The target was a DUF4259 domain-containing protein from Streptomycetaceae.

Target sequence: MSDLWDCEDRRMVRVGEFFLAEDDESALRVGPRRSHDFPAVPCDGIYPDEAVLRWEAQLTGTRSTLRDVVPMANDGFTVFAVPEPLCGALAAAGSARLRAAARAWAEAASEPDDEISPANAADLLERVAALAGSRAEEHLDLYCWYFAP

Starting minibinder: KEYKSAREYRKAYKKGEPIKTEAAEDLKPEIMKALLESMSPEERKKYEKVILKYIKEYEEWKKKQ

Predicted complex (target, then binder):
């Protein structure tokens, strides 16, 4: 193609957020502009779609099919809804249970481009659990947007 | 084209070539510009240089098409 493209540099950009929104249309307005009406938790350097499915399996013993609001396509951008069984489990889990799920996730994420320390995994998971815990009072749902050019 | 997961998208990309499709190719620069506007200082340390390089290269590539 063009000598001007540097595919290795693009592979370094992997960013996203877990965030609360009222519905799918509201969720679409958030994305990389971070136009939040409600709290959000940033993440980077992970595959959040795989992460949420691992968290769900660890905390509930089941695994949902993720509901895409924006499917992962050639622009490298996606928005998905976090499964409600996971949101319920996150809201109910104590710190010890969240840390155990985070350790399991960190151990499973062993590839060079998918590494996370147990401490960072626990911090992210605890912050996401706090979002899940606050969603029902506000009649909100938990989503994630993700971008990897 | 739609991918089953972020990892499947990444695998398609690992061949060292720009991912091209019939649709949405113009969205990458817009998404990257929006991200630059919203970044924290820590995120800028990690990503700003790479994002600016990509935007420049994409715009130059587009002129040649």
């Amino acid at each position: 193609m063009s000598d001007l493209w540097d595919c290795e540099d693009r592979r370094m950009v992997r960013v996203g957020e877990f965030f609360l929104a009222e519905d799918d249309e509201s969720a679409l307005r958030v994305g990389p502009r971070r136009s939040h009406d409600f709290p959000a938790v940033p993440c980077d350097g992970i595959y959040p779609d795989e992460a949420v499915l691992r968290w769900e399996a660890q905390l509930t013993g089941t695994r949902s099919t993720l509901r895409d609001v924006v499917p992962m396509a050639n622009d490298g951008f996606t928005v998905f809804a976090v499964p409600e069984p996971l949101c319920g489990a996150l809201a109910a889990a104590g710190s010890a249970r969240l840390r155990a799920a985070a350790r399991a996730w960190a151990e499973a994420a062993s590839e060079p481009d998918d590494e996370i320390s147990p401490a960072n995994a626990a911090d992210l998971l605890e912050r996401v659990a706090a979002l899940a815990g606050s969603r029902a009072e506000e009649h909100l749902d938990l989503y994630c947007w993700y971008f990897a050019p | 084209k739609e991918y089953k997961s972020a990892r499947e998208y990444r695998k398609a990309y690992k061949k060292g070539e720009p991912i091209k499709t019939e649709a949405a190719e113009d969205l990458k620069p817009e998404i990257m510009k929006a991200l630059l506007e919203s970044m924290s200082p820590e995120e800028r340390k990690k990503y700003e240089k790479v994002i600016l390089k990509y935007i420049k290269e994409y715009e130059e590539w587009k002129k040649k098409q």

Every structure and binding effect described here was predicted by computer, and none was measured at the bench.

The first candidate made two changes to the binder, R7K and Y13M. R7 had lain against the target's Y47 and formed salt bridges with its E50, E111 and D114, while Y13 touched the target's R10 and R11. The pair was predicted to be damaging. No reliable pose emerged, and either change could have been responsible.

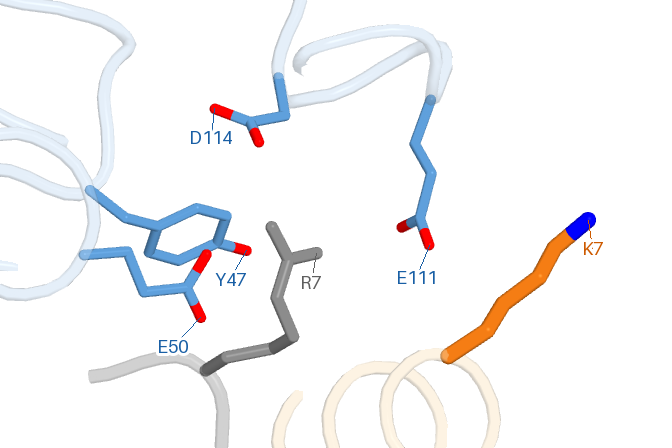
R7K overlaid on the earlier pose near target Y47, E50, E111 and D114, with the old side chain gray, the new one orange and the target blue. Only one of the repeated predictions is pictured each time, with dashes for its possible hydrogen bonds; the description keeps to bonds found in a majority of the models.

Next came I31L, in the binder's second helix, where isoleucine had made no lasting contact. This was predicted to be advantageous, and it became the baseline. Leucine packed against the target's P32, F77 and F147. Branching one carbon farther from the backbone probably let it fit this hydrophobic patch.

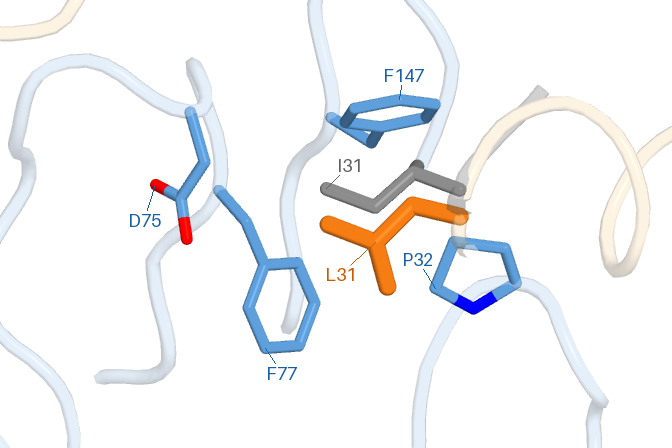
I31L beside target P32, F77 and F147.

A6P, R10F, L31E and M32L followed together. In the first helix, A6 had touched the target's Y47, D49 and Y146, and R10 its M12 and Y47. L31 occupied the hydrophobic patch, with M32 against target F147 and P149. The prediction was severely damaging, with no dependable pose. Proline can disrupt a helix and glutamate suits a greasy surface poorly, but neither was tested alone.

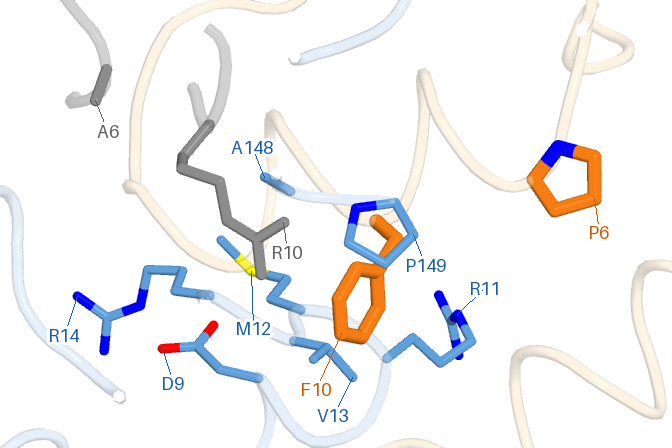
R10F and A6P overlaid on the earlier pose near target R11, M12 and R14.

Another candidate combined Y3N, A6E, L27P and L35A. Y3 had paired backbones with the target's M72, A6 had hydrogen-bonded through its backbone to target D49, L27 grazed target D75, and L35 covered target V15 and F147. These changes were predicted to be highly damaging, and the binder could not be placed reliably. Lost packing, a helical proline and an acid beside D49 were all plausible causes.

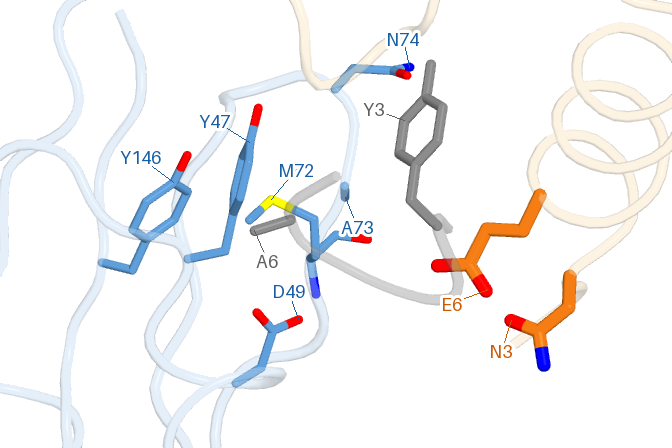
A6E and Y3N overlaid on the earlier pose near target D49, M72 and Y146.

R7K and R10K swapped two arginines for lysines. R7 had bridged to the target's E50 and E111, and R10 had rested on its M12 and Y47. The exchange was predicted to be very damaging. The binder took a different pose in which neither lysine held a contact, suggesting that positive charge alone was not enough.

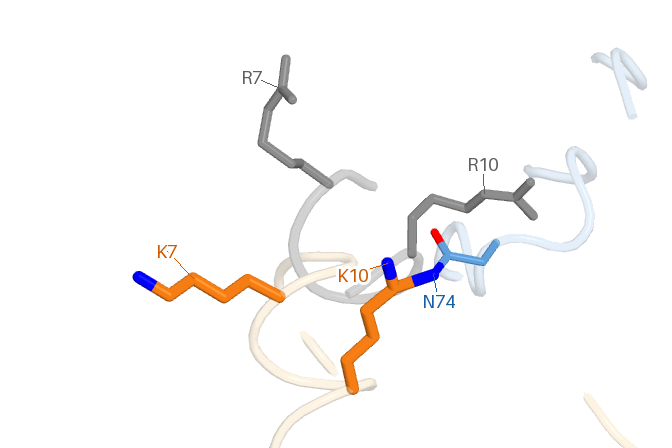
R10K and R7K near target N74, with the old binder overlaid on the new pose.

Then came E2Y, Y9Q, K14I and L31Y. E2 had touched the target's P71, Y9 its M72, N74, G76 and A148, and K14 only the edge of its D9. L31 sat on the hydrophobic patch. The set was predicted to be strongly damaging. The pose shifted, Q9 lost target N74 and A148, and Y31 traded target F147 for L28 and W145. A smaller side chain at 9 or a bulkier one at 31 may have unsettled the fit.

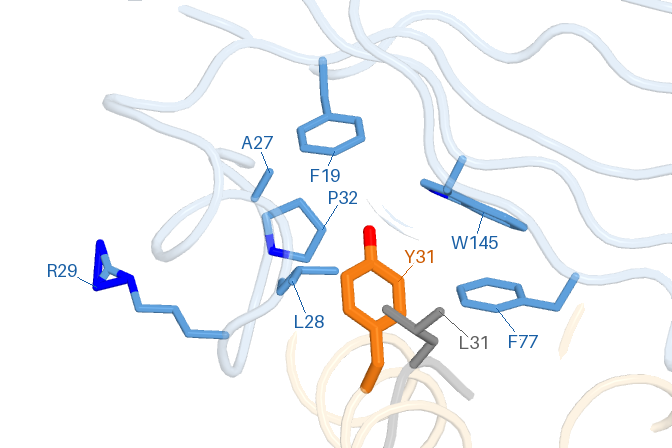
L31Y near target L28, P32, F77 and W145, with the old binder overlaid on the new pose.

The next candidate carried A6V, S38P, V50L and E57V. A6 had sat by the target's Y47 and Y146, S38 had hydrogen-bonded to its P32 and R34, V50 lay on its V13, and E57 had no steady partner. Modelling marked the combination as severely damaging and gave no trustworthy pose. Proline, which lacks both a hydroxyl and a backbone NH, was one suspect.

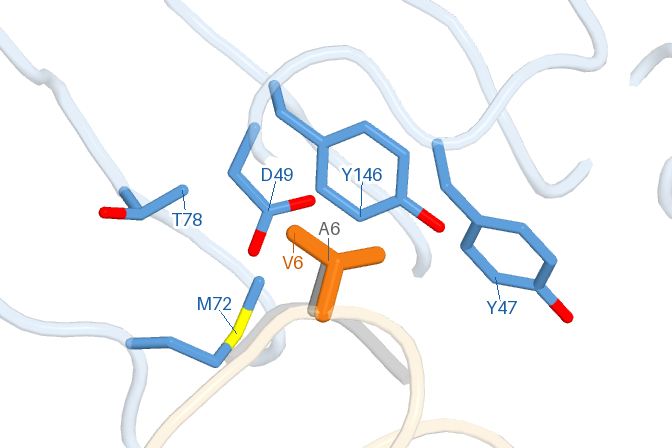
A6V beside target Y47, D49 and Y146.

Y3F, A6F, K28E and L35N came next. Y3 had packed on the target's M72 and A73, A6 on its Y47 and Y146, K28 on its D75 and P149, and L35 on its V15 and F147. This group was predicted to be highly damaging, again without a credible pose. Crowding at 6, repulsion at 28 or polarity at 35 could each have contributed.

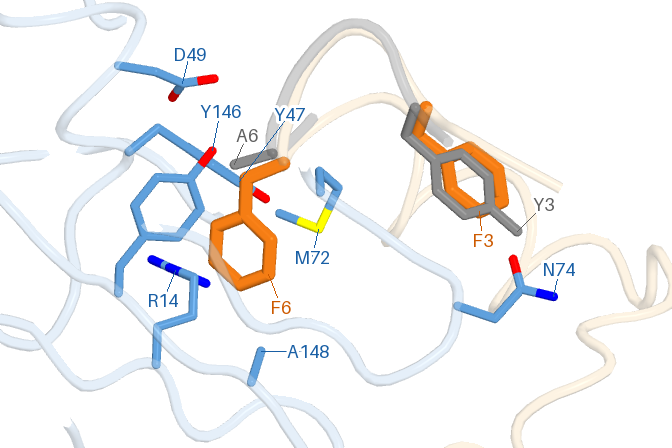
A6F and Y3F beside target Y47, M72 and Y146.

R7K was then tried alone, replacing the arginine that lay on the target's Y47 and bridged to its E50 and E111. It was predicted to be very damaging, leaving no convincing pose. This particular baseline apparently depended on arginine, perhaps for its broad, flat charged group.

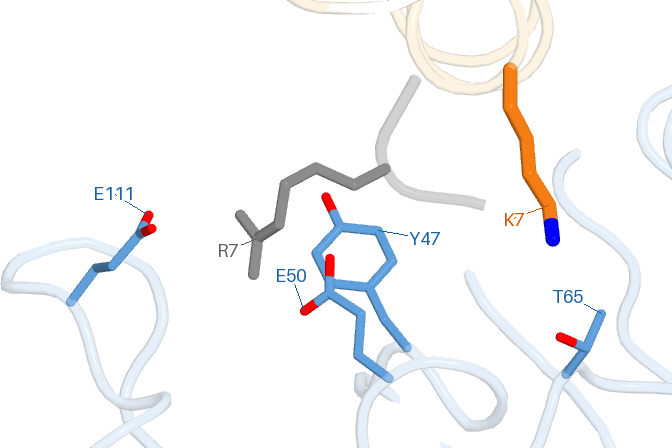
R7K overlaid on the earlier pose near target Y47, E50 and E111.

A6T was paired with Y54K, in the third helix. A6 had reached the target's D49 through its backbone, and Y54 had leaned on the target's final residue, P149. The prediction was advantageous, and both changes entered the baseline. T6 added a hydrogen bond to D49, and K54 made one to the backbone of P149. A small hydroxyl side chain plausibly suited the acid, and lysine the chain's end, though their contributions were not separated.

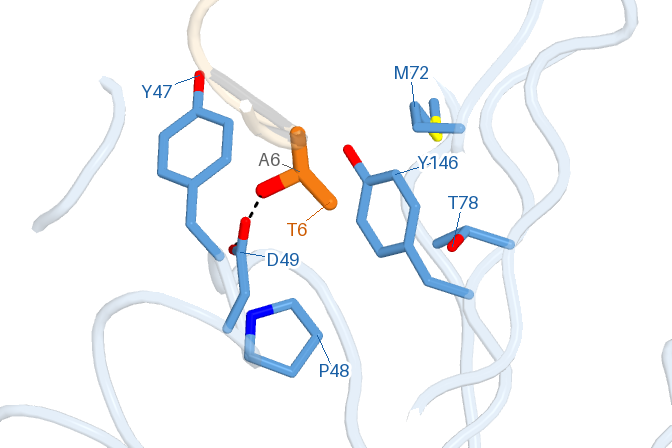
A6T beside target Y47, D49 and Y146.

M32L altered the methionine resting on the target's F147 and P149. On its own it was predicted to be damaging. Leucine kept both partners, while binder R10 lost a salt bridge to target D9 and binder I51 left target V13. The local contacts did not explain the result.

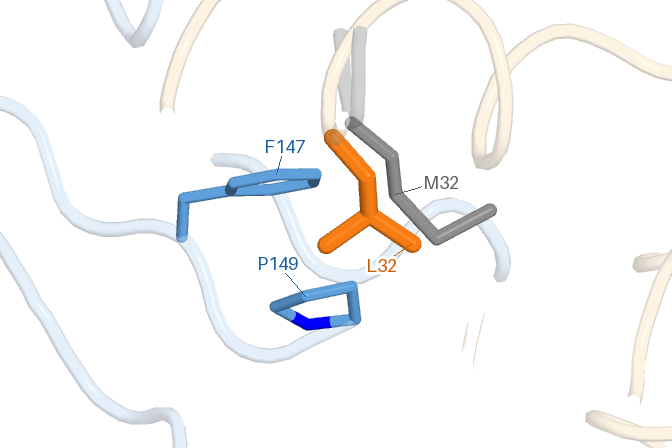
M32L beside target F147 and P149.

I51A trimmed a third-helix residue that had packed on the target's V13. The predicted effect was severely damaging. Alanine made no steady contact, the pose shifted, and binder A34 lost target P32 and R33. Isoleucine's bulk had probably helped seat the helices.

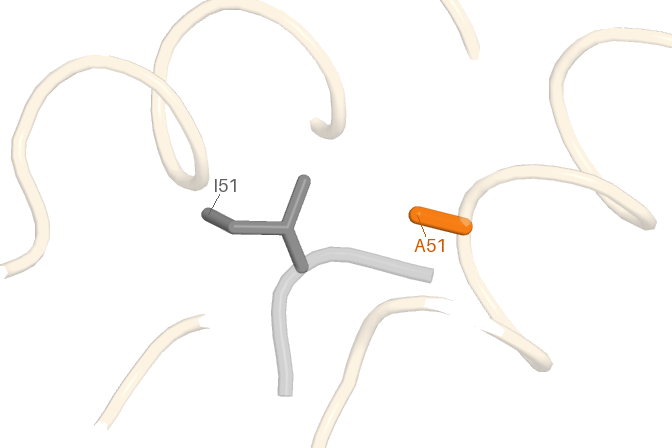
I51A with the old binder overlaid on the new pose and no target residue near enough to draw.

L35M replaced the leucine covering the target's V15 and F147. It was predicted to be damaging. Methionine kept those contacts and reached target P32, but binder A34 lost P32 and binder S38 lost target R34. The longer chain may have nudged its neighbors out of place.

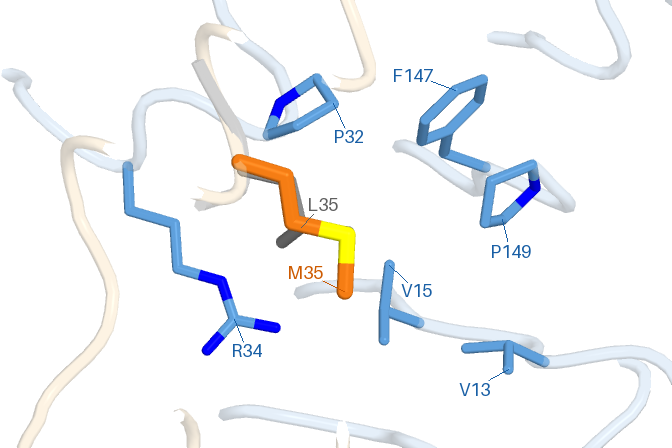
L35M beside target V15, P32, R34 and F147.

The following candidate brought together R10F, Y13L, P18V and I19P. R10 had bridged to the target's D9 and D113, but also sat near its like-charged R14. Y13 had touched target M12 and P149, I19 touched target N74, and P18 had no steady contact. Predicted to be advantageous, all four were carried into the baseline. F10 packed among the target's M12, R14, Y47 and D113, L13 added target A148, and V18 and P19 both met N74. Trading repulsion for packing may have helped, although no change could be credited individually.

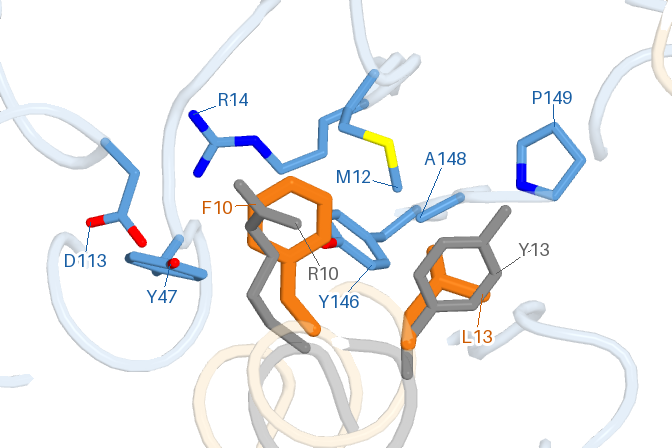
R10F and Y13L beside target M12, R14, Y47, D113 and A148.

R7N removed the charge that now bridged to the target's E50 and D114. The change was predicted to be tolerated, with no clear gain, so the baseline stayed. Asparagine still packed on target Y47 and hydrogen-bonded to E50. The remodelled interface seemingly relied less on arginine.

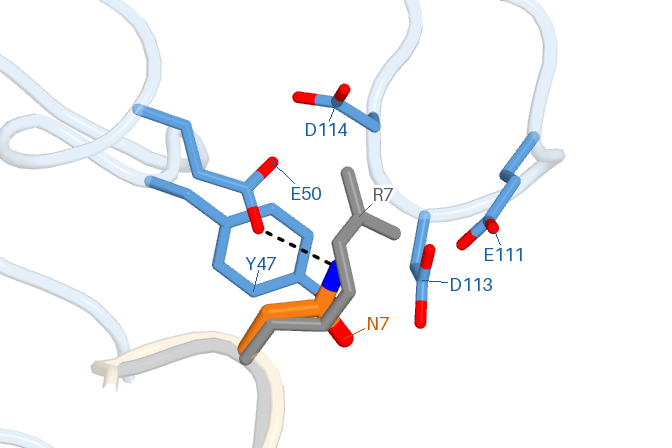
R7N beside target Y47, E50 and D114.

Y9F, S38Y, E43Y and Y47R were tried together. Y9 had hydrogen-bonded to the backbone of target A148, S38 and E43 had engaged target R34, and the binder's Y47 had lain on target V13, V15 and D44. The set was predicted to be strongly damaging. The pose shifted and F9 lost the hydrogen bond, while Y38, Y43 and R47 found new target partners, including E17 and H36. These probably could not replace the original anchors.

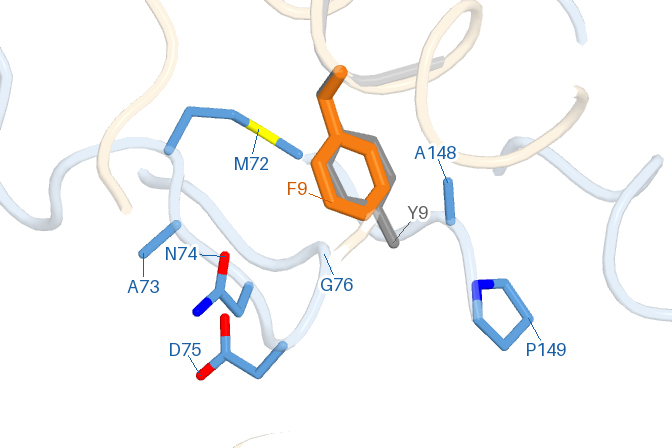
Y9F beside target M72, N74, G76 and A148.

R7K and M32L returned as a pair, with R7 having held the target's E50 and D114, and M32 its F147 and P149. This time they were predicted to be tolerated, and the baseline was kept. K7 bridged to target E111, and L32 additionally reached target V13. Each had been unfavorable alone in an earlier baseline, so their cost appeared to depend on context.

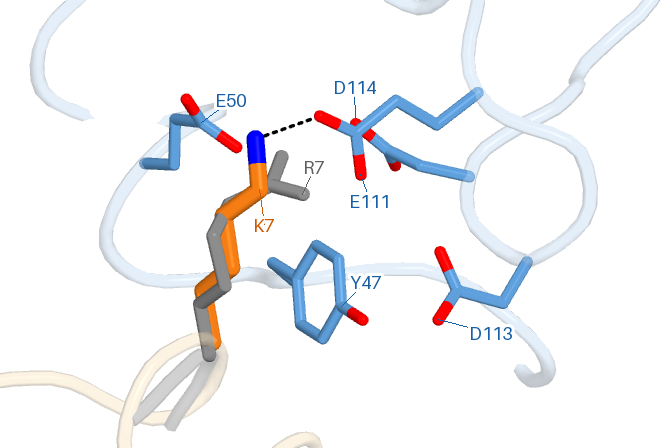
R7K beside target Y47, E50, E111 and D114.

Another candidate held R7H, L13Q, L27I and E43V. R7 had bridged to the target's E50 and D114, L13 packed on its M12, A148 and P149, L27 skimmed its D75, and E43 paired with its R34. The outcome was predicted to be very damaging. H7 hydrogen-bonded to E50, Q13 swapped some packing for hydrogen bonds, and V43 lost contact. Since asparagine had been tolerated at 7, positions 13 and 43 seemed likelier culprits.

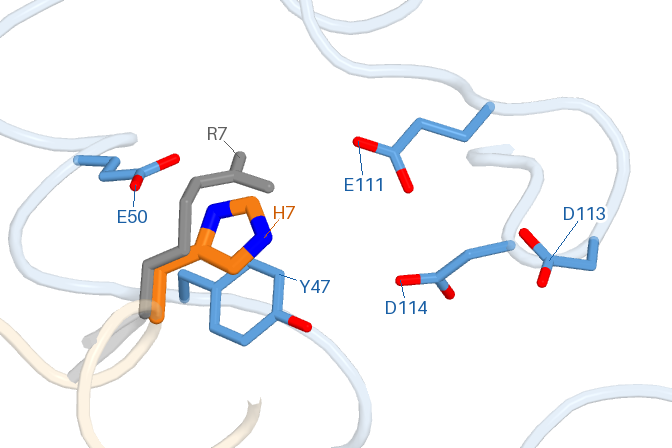
R7H beside target Y47, E50 and D114.

E2D, F10W, K28A and M39K were also combined. E2 had touched the target's P71, F10 its M12, R14, Y47 and D113, K28 its N74, D75 and P149, and M39 the edge of its R34. Together they were predicted to be severely damaging. W10 lost M12 and D113, A28 kept only D75, and D2 and K39 merely brushed the target. An oversized ring or the missing lysine may have been responsible.

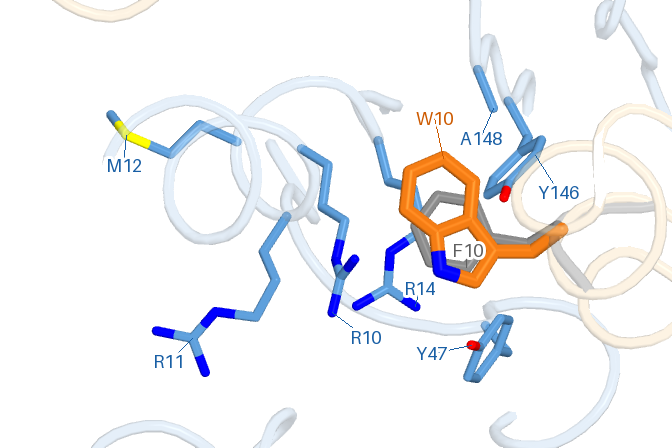
F10W beside target R10, M12, R14 and Y47.

The best design therefore carried A6T, R10F, Y13L, P18V, I19P, I31L and Y54K. It was predicted to be far better than the start, with a confidently modelled interface.

Final sequence: KEYKSTREYFKALKKGEVPKTEAAEDLKPELMKALLESMSPEERKKYEKVILKKIKEYEEWKKKQ

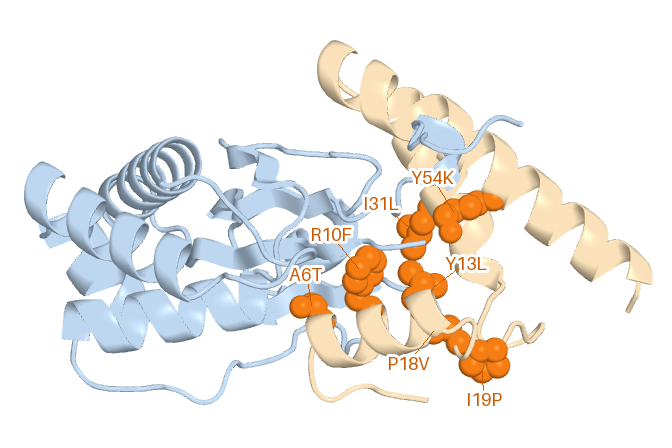
The final complex, with the target pale blue, the binder pale orange and the changed side chains as orange spheres.

For this target, the predictions favored well-fitted hydrophobic side chains over its V13, V15, P32, F77 and F147. Single changes supported leucine at binder positions 31 and 35, isoleucine at 51 and, in one baseline, methionine at 32. With evidence only from combined changes, they favored phenylalanine at 10 and leucine at 13 around target M12, threonine at 6 beside target D49, and lysine at 54 by target P149.

The modelled interface also rested on binder Y3, Y9 and K28 along the target's M72 to G76 loop, binder S38 and E43 at target R34, and binder K46 and Y47 at target D44. Position 7, facing target E50, favored arginine at first but later accepted asparagine or lysine.

The predictions argued against shrinking position 51 or lengthening 35. More tentatively, because these changes came in groups, they disfavored prolines in helices, large or acidic residues at 6, polar residues at 13, 31 and 35, and bulkier rings at 10 and 31.